A binder for this site on rubrerythrin from Caldanaerobius has to satisfy a chemically mixed surface. Methionine, leucine and tyrosine side chains lie beside small serines and charged arginines, spread over helices and an adjoining loop. The problem is to cover the nonpolar groups without crowding them, while giving the polar groups partners that make up for the water they lose.

The target sequence is: MTEYYDFISKVYYALIDEAKAIKSYNVLLKMAPEEDIEIIKSIIEDEEKHYRYFLSMYMSMTYQAPPMFEIEVHLADEYADALEDALNDELGAAKYYMQILLLAPNMYYKERIHSIIVDEQIHATKLEHVYVKED

The starting design, a 67-residue minibinder, is: QLSFEEAIAALIEYVADKFIDALPNSEDKEKLFAKLEKFLKNLKKKVEDGDFDIEKAKKEFDKKLKQ

Folding the sequences together gives this model.
Amino acid sequence: MTEYYDFISKVYYALIDEAKAIKSYNVLLKMAPEEDIEIIKSIIEDEEKHYRYFLSMYMSMTYQAPPMFEIEVHLADEYADALEDALNDELGAAKYYMQILLLAPNMYYKERIHSIIVDEQIHATKLEHVYVKED
Amino acid sequence: QLSFEEAIAALIEYVADKFIDALPNSEDKEKLFAKLEKFLKNLKKKVEDGDFDIEKAKKEFDKKLKQ
């Protein structure tokens, strides 16, 4: 029973984290030079997919809507610094989501969470490439 | 072929997708959340009773969102 509630709590945290990521990347997109726009848009699409997966996991486990939450994001003033922060956030998310993967009660959720972790690592690689070019 | 558990998960993924699409345009987010909560509560009962049809449930949810 403790693992059940721990999983749900972490999935709820992940849901909030994904929503924050979506909002942050939409602000970052406004700062981005033209050559970076499509890469950032592709990351946003992935984060929206991740949000849907965590929402569905929450609802499947609880048969409840998640509590509503408010999101506030504050990016660094400089684009390069905001890119570095986003890269570090992607790596932190991948590490945290591994804890969720280990708690997942079935292979259906494990496969979804594993795909999210892979996406977060791919995003970190893409952001590093963009960062090197901009620095 | 989906198992029973996978069919329920797929239905709930569909529900999540439609709910997220509805959020930005909702005039009353609390009402939208209440619709979702009511749907999930009723779905739980249908699953527990073994009275479950994925395609019918999808149509019912789509209709309630438009109301």
């Amino acid at each position: 029973m403790t693992e059940y509630y721990d999983f749900i709590s972490k999935v709820y945290y992940a849901l909030i984290d994904e929503a924050k990521a979506i909002k942050s990347y939409n602000v970052l997109l406004k700062m981005a030079p033209e050559e970076d726009i499509e890469i950032i848009k592709s990351i946003i699409e992935d984060e929206e997919k991740h949000y849907r997966y965590f929402l569905s996991m929450y609802m499947s486990m609880t048969y409840q809507a998640p509590p509503m939450f408010e999101i506030e994001v504050h990016l660094a003033d400089e684009y390069a610094d905001a890119l570095e922060d986003a890269l570090n956030d992607e790596l932190g998310a991948a590490k945290y989501y591994m804890q969720i993967l280990l708690l997942a009660p079935n292979m259906y959720y494990k496969e979804r969470i594993h795909s999210i972790i892979v996406d977060e690592q791919i995003h970190a690689t893409k952001l590093e490439h963009v960062y090197v070019k901009e620095d | 072929q989906l198992s029973f558990e996978e069919a329920i998960a797929a239905l709930i993924e569909y529900v999540a997708d439609k709910f997220i699409d509805a959020l930005p345009n909702s005039e009353d987010k609390e009402k939208l959340f209440a619709k979702l909560e009511k749907f999930l509560k009723n779905l739980k009962k249908k699953v527990e009773d073994g009275d479950f049809d994925i395609e019918k449930a999808k149509k019912e949810f789509d209709k309630k969102l438009k109301q």

The binder's first helix lies against the target's helices, from Tyr51 to Ser60 and around Tyr108 and Arg112. Its second helix meets the target's Met59 and the loop from Tyr63 to Met68. Each mutant is made from, and compared with, the best design so far, called the working design. All structures and binding effects described here are computed, and none is measured.

## Ile12Val

The Ile12Val variant is predicted to gain affinity. In the first helix, Ile12 rests against the target's Ser56, Met59, Ser60 and Tyr63. Valine, one carbon smaller, gives up Tyr63 and keeps the rest. The binder's Glu13 now packs against the target's Arg112, while the second helix loses contacts with the target's Ala65 and Met68. The smaller side chain may let the first helix settle more comfortably, although the contacts leave the cause uncertain. This mutant becomes the working design.

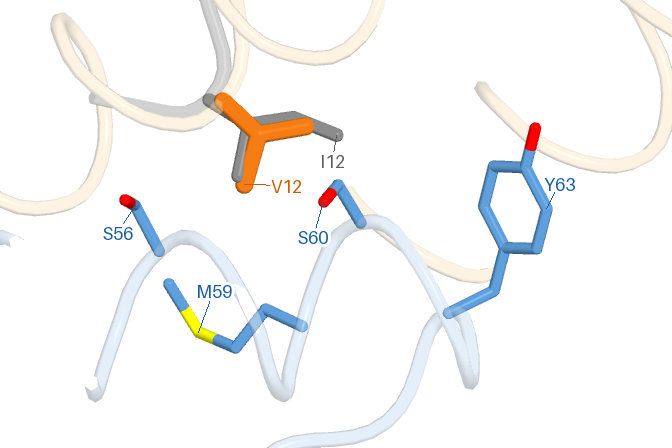
Ile12Val beside the target's Ser56, Met59, Ser60 and Tyr63, with the old side chain in gray, the new one in orange and target residues in blue. Here and below, any dashes link polar atoms that lie close in one sampled model; the text goes by what most predictions agree on, which may be fewer bonds.

## Ile20Leu

In silico, Ile20Leu should lower affinity. Further along the first helix, Ile20 covers the target's Tyr51, Arg52 and Leu55, whereas leucine reaches only Tyr51 and the binder shifts. Because the two residues are isomers, shape is the likely cause: isoleucine branches nearer the backbone, which appears to suit this patch. Ile20 stays.

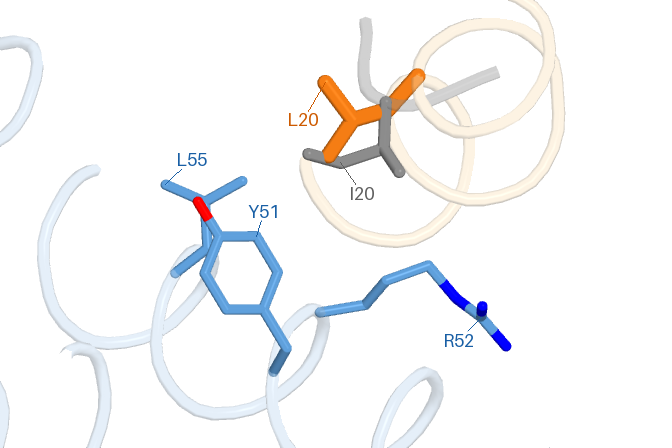
Ile20Leu with the target's Tyr51, Arg52 and Leu55.

## Lys44Arg

The Lys44Arg change is predicted to hurt binding. Both side chains are long and positive, and both lie against the target's Tyr63 from the second helix. That helix regains its contacts with the target's Ala65 and Met68, while the binder's Ala9 loses the target's Tyr109. This exchange does not clearly explain the decline. The working design keeps lysine.

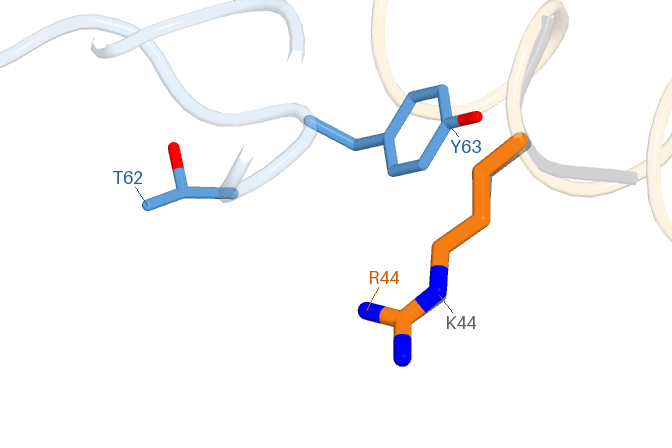
Lys44Arg with the target's Thr62 and Tyr63.

## Leu40Arg

In the model, Leu40Arg seems to hurt greatly. Leu40, in the second helix, nestles against the target's Met59, Tyr63 and Gln64, where helix gives way to loop. With arginine, the binder cannot be placed reliably on the target. A plausible reason is the cost of forcing a long, charged group into a largely nonpolar contact. Leucine is retained.

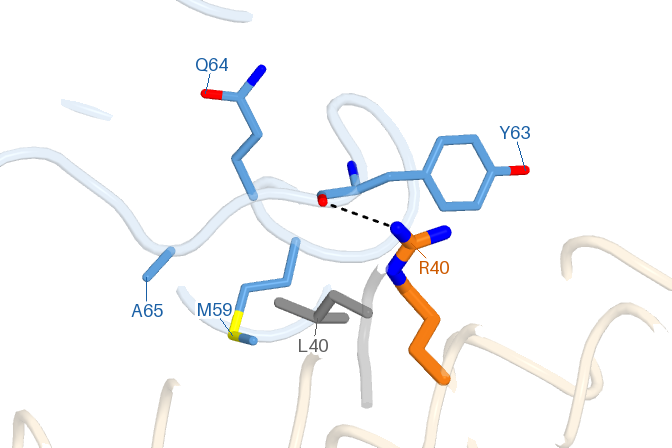
Leu40Arg with the target's Met59, Tyr63, Gln64 and Ala65.

## Leu43Tyr

If Leu43Tyr is introduced, binding is expected to weaken sharply. Leu43 touches the target's Tyr63, but tyrosine finds no lasting partner. The binder moves, and its Ala9, Val12 and Ala16 lose contacts with the target's Tyr109, Ser60 and Leu55, respectively, although new contacts form. The bulky ring may be hard to accommodate in the original arrangement. The substitution is discarded.

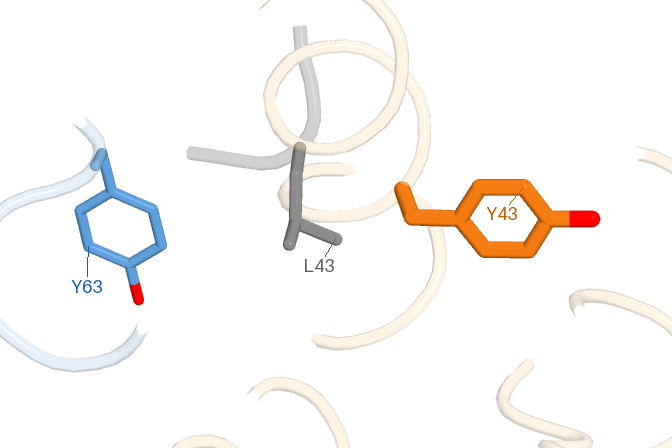
Leu43Tyr with the target's Tyr63.

## Glu6Arg/Glu13Lys

Given Glu6Arg/Glu13Lys, the variant is expected to fall short of the working design. Both substitutions reverse a charge on the first helix. Glu6 lies against the target's Tyr108, which arginine only grazes. Glu13 forms a hydrogen bond with that tyrosine and a salt bridge with the target's Arg112. Lysine makes neither, and lies along the target's Arg52, Tyr53 and Ser56. Losing those polar bonds and adding positive charge near arginines could explain the result, but the two effects cannot be separated. Both glutamates stay.

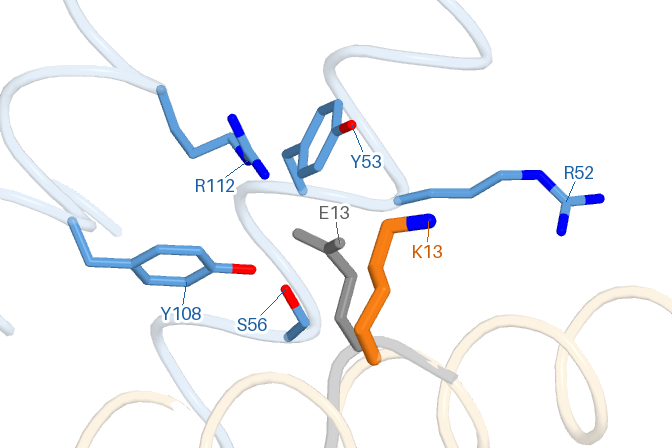
Glu13Lys with the target's Arg52, Tyr53, Ser56, Tyr108 and Arg112.

## Val12Met/Lys44Arg

The Val12Met/Lys44Arg variant is predicted to gain a great deal of affinity. Methionine keeps valine's contacts with the target's Ser56, Met59 and Ser60 and extends to Tyr63, on which Arg44 rests as lysine did. Nearby, the binder's Ile8, Glu13 and Val15 gain packing against the target's Ser60, Tyr108 and Met59, respectively.

Since Lys44Arg alone is unfavorable in the same background, the gain points to methionine. Reaching Tyr63 cannot be the whole explanation, because isoleucine also does so. The flexible, unbranched chain probably fits the space better than either branched residue. Both substitutions enter the working design.

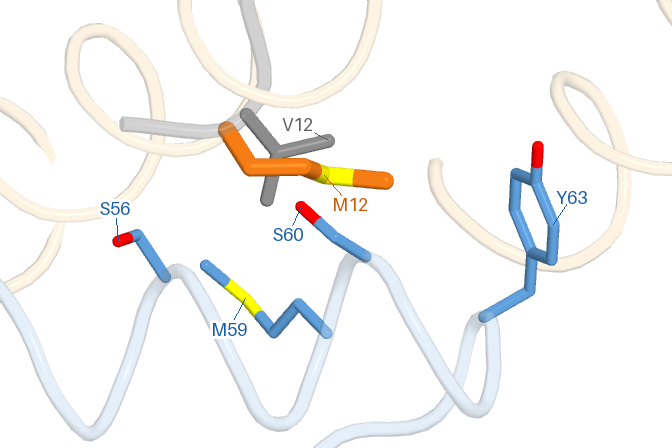
Val12Met with the target's Ser56, Met59, Ser60 and Tyr63.

## Asn25Lys

In silico, Asn25Lys should not appreciably alter affinity. Neither side chain makes a sustained contact with the target from this position in the first helix, so the added charge presumably faces water. The working design is unchanged.

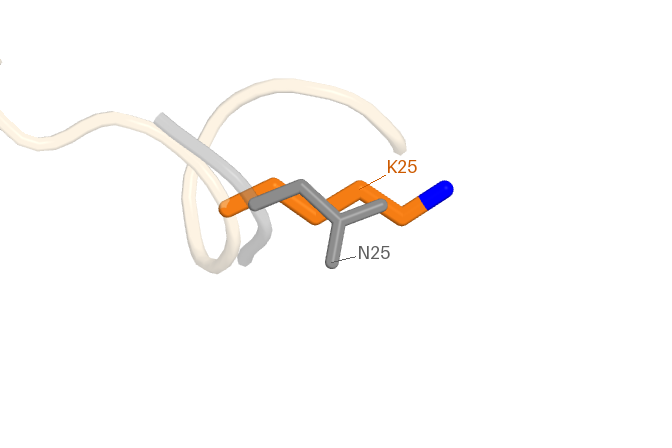
Asn25Lys, with no target residue near enough to be drawn.

## Leu43Lys

The Leu43Lys change is computed to be roughly neutral for binding. Lysine only brushes the target's Tyr63, against which leucine packs, and the binder's Leu40 picks up the target's Ala65. The leucine contact therefore looks dispensable. A flexible lysine can perhaps turn toward water in a way that the rigid tyrosine ring cannot. Leu43 remains.

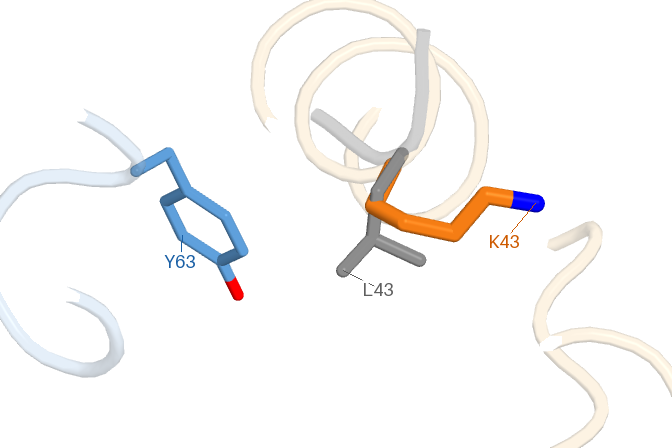
Leu43Lys with the target's Tyr63.

## Glu37Asp

In the model, Glu37Asp seems to do almost nothing. Glu37, in the second helix, touches Ala65 in the target's loop. The shorter aspartate keeps that contact and adds a hydrogen bond to the Ala65 backbone, while the binder's Glu5 meets the target's Asn106. The new bond may simply replace one with water, leaving little net benefit. It is not carried forward.

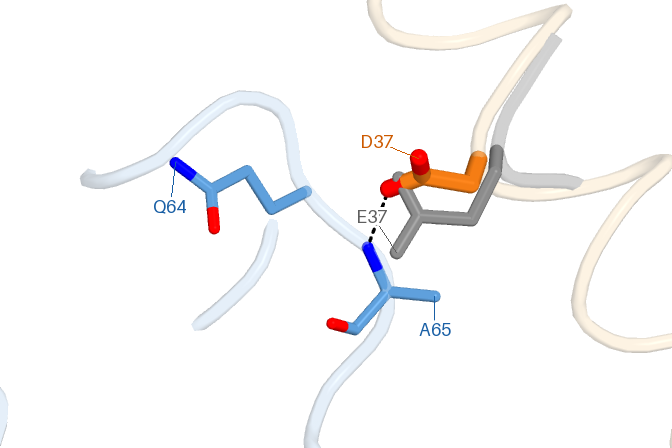
Glu37Asp with the target's Gln64 and Ala65.

## Leu40Phe

If Leu40Phe is introduced, binding is predicted to weaken. Phenylalanine contacts the same target residues as leucine: Met59, Tyr63 and Gln64. The binder's Ile8 also reaches that tyrosine, and its Arg44 forms a hydrogen bond to the tyrosine's backbone. These additions do not account for a decline, but the flat ring may fit less well than a compact aliphatic group. Leu40 is kept.

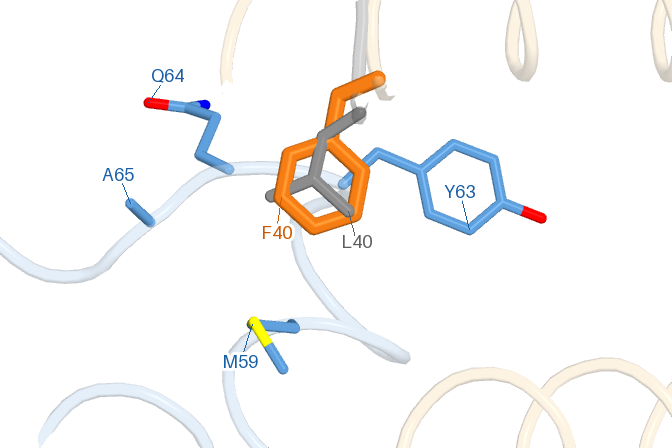
Leu40Phe with the target's Met59, Tyr63, Gln64 and Ala65.

## Met12Gln

Given Met12Gln, the variant is expected to fall far short of the working design. Glutamine still touches the target's Ser56, Met59 and Ser60 and forms a hydrogen bond to the Met59 backbone, but it loses Tyr63. Valine also lacks that contact, so polarity is the likelier problem: the new bond probably cannot repay the cost of taking an amide out of water. Methionine stays.

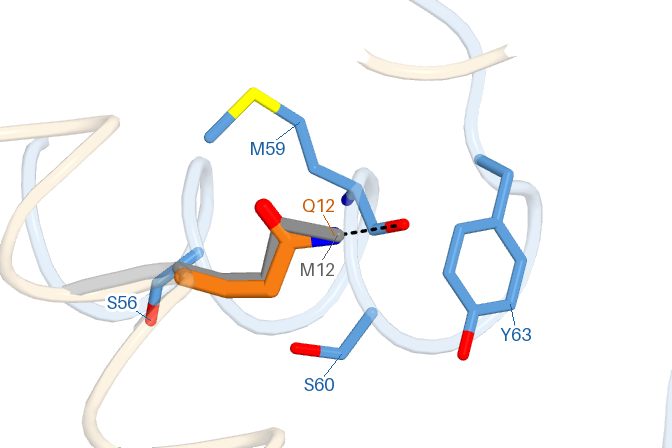
Met12Gln with the target's Ser56, Met59, Ser60 and Tyr63.

## Ala16Ile/Leu36Tyr

The Ala16Ile/Leu36Tyr variant is predicted to lose much of its affinity. Ala16, in the first helix, sits close against the target's Leu55 and Ser56, and Leu36, in the second, lies on the target's Met59 and Ala65. With both enlarged, no dependable complex emerges. Crowding is a reasonable inference, though either substitution or both could be responsible. Neither is adopted.

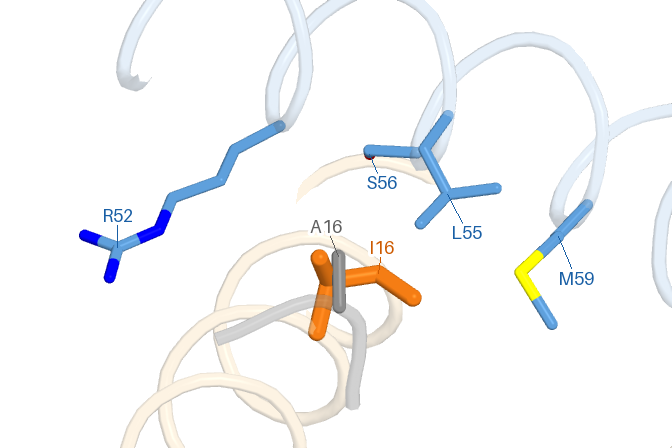
Ala16Ile with the target's Arg52, Leu55, Ser56 and Met59.

## Lys41His

In silico, Lys41His should leave affinity about where it is. Lysine and histidine alike make only glancing contact with the target's Tyr63, suggesting that this second-helix position is too peripheral to matter much. The working design keeps Lys41.

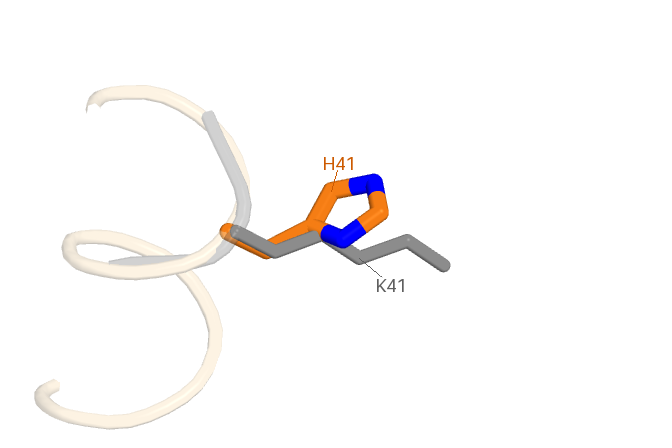
Lys41His, with no target residue within drawing range.

## Ala10Ile

The Ala10Ile change is predicted to help binding. In the first helix, Ala10 only skims the target's Tyr108, and isoleucine does the same. The contacts offer no explanation, although a larger nonpolar group might shelter the edge of the interface or steady the binder itself. Ile10 joins the working design.

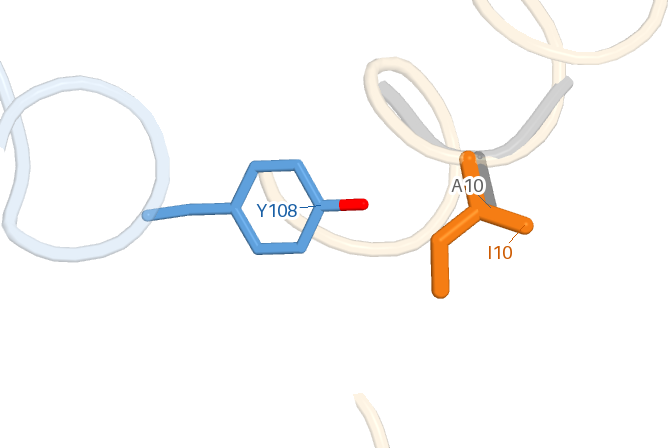
Ala10Ile with the target's Tyr108.

## Arg44Pro

In the model, Arg44Pro seems to hurt. Proline preserves the contact with the target's Tyr63, and the binder's Phe33 gains one with the target's Ala65. However, proline lacks the backbone hydrogen that a helix needs for its internal bonding, so strain in the second helix is a possible cause. Arginine is retained.

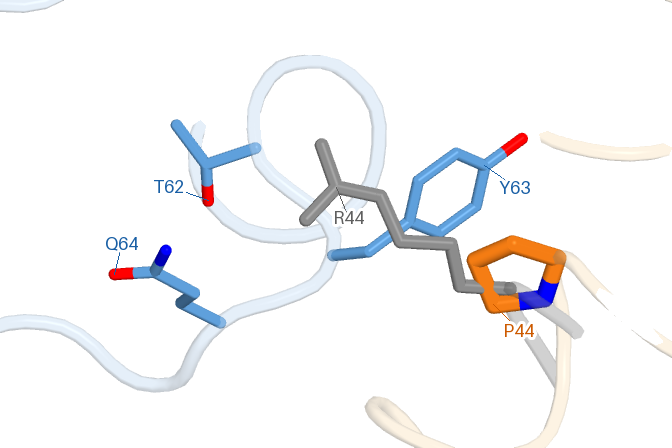
Arg44Pro with the target's Thr62, Tyr63 and Gln64.

## Leu40Asp/Arg44Gln

If Leu40Asp/Arg44Gln is introduced, binding is expected to weaken severely. Leu40 and Arg44 both rest on the target's Tyr63, with leucine also covering its Met59 and Gln64. The double mutant yields no trustworthy placement on the target. A charge at position 40 is suspect, given the similar result with arginine there, but the effect of Gln44 is not isolated. The working design stands.

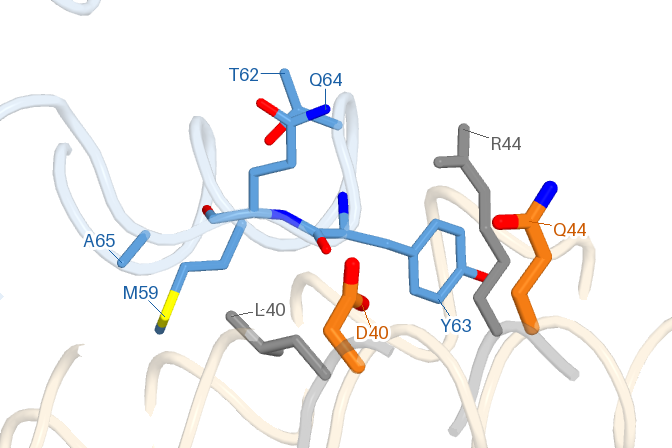
Leu40Asp/Arg44Gln laid onto the earlier design's pose, with the target's Met59, Thr62, Tyr63, Gln64 and Ala65.

## What the target asks of a binder

The best design overall carries Ala10Ile/Ile12Met/Lys44Arg relative to the start. It is predicted to bind far better than the starting design, and its interface is modelled with confidence.

Its sequence is: QLSFEEAIAILMEYVADKFIDALPNSEDKEKLFAKLEKFLKNLRKKVEDGDFDIEKAKKEFDKKLKQ

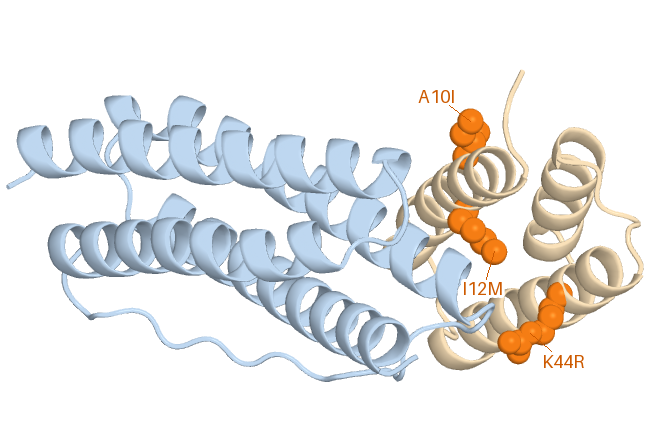
The whole final complex, with the target in pale blue, the binder in pale orange and the side chains that differ from the start as orange spheres.

The predictions favor a closely fitted nonpolar center around the target's Met59 and Tyr63, covered by a flexible methionine at binder position 12 and a leucine at position 40. They also favor isoleucine over leucine at position 20, against the target's Tyr51, Arg52 and Leu55, and isoleucine over alanine at position 10, for reasons that remain unclear.

Around this center, acidic binder residues meet the target's arginines. Glu13 pairs with the target's Arg112 and Tyr108, while Asp17 and Asp21, which no mutant tests, pair with its Arg52. Binder position 44 carries a long basic side chain against the target's Tyr63, with no evidence that arginine improves on lysine. Positions 25, 37 and 41 tolerate the substitutions tried, and position 43 accepts lysine.

The predictions disfavor a polar amide at binder position 12, a charge or an aromatic ring at 40, tyrosine at 43 and proline at 44. They also disfavor enlarging positions 16 and 36 together, or reversing the charges at 6 and 13 together. Across these mutants, the computed preference follows the fit of nonpolar side chains more closely than it follows added hydrogen bonds.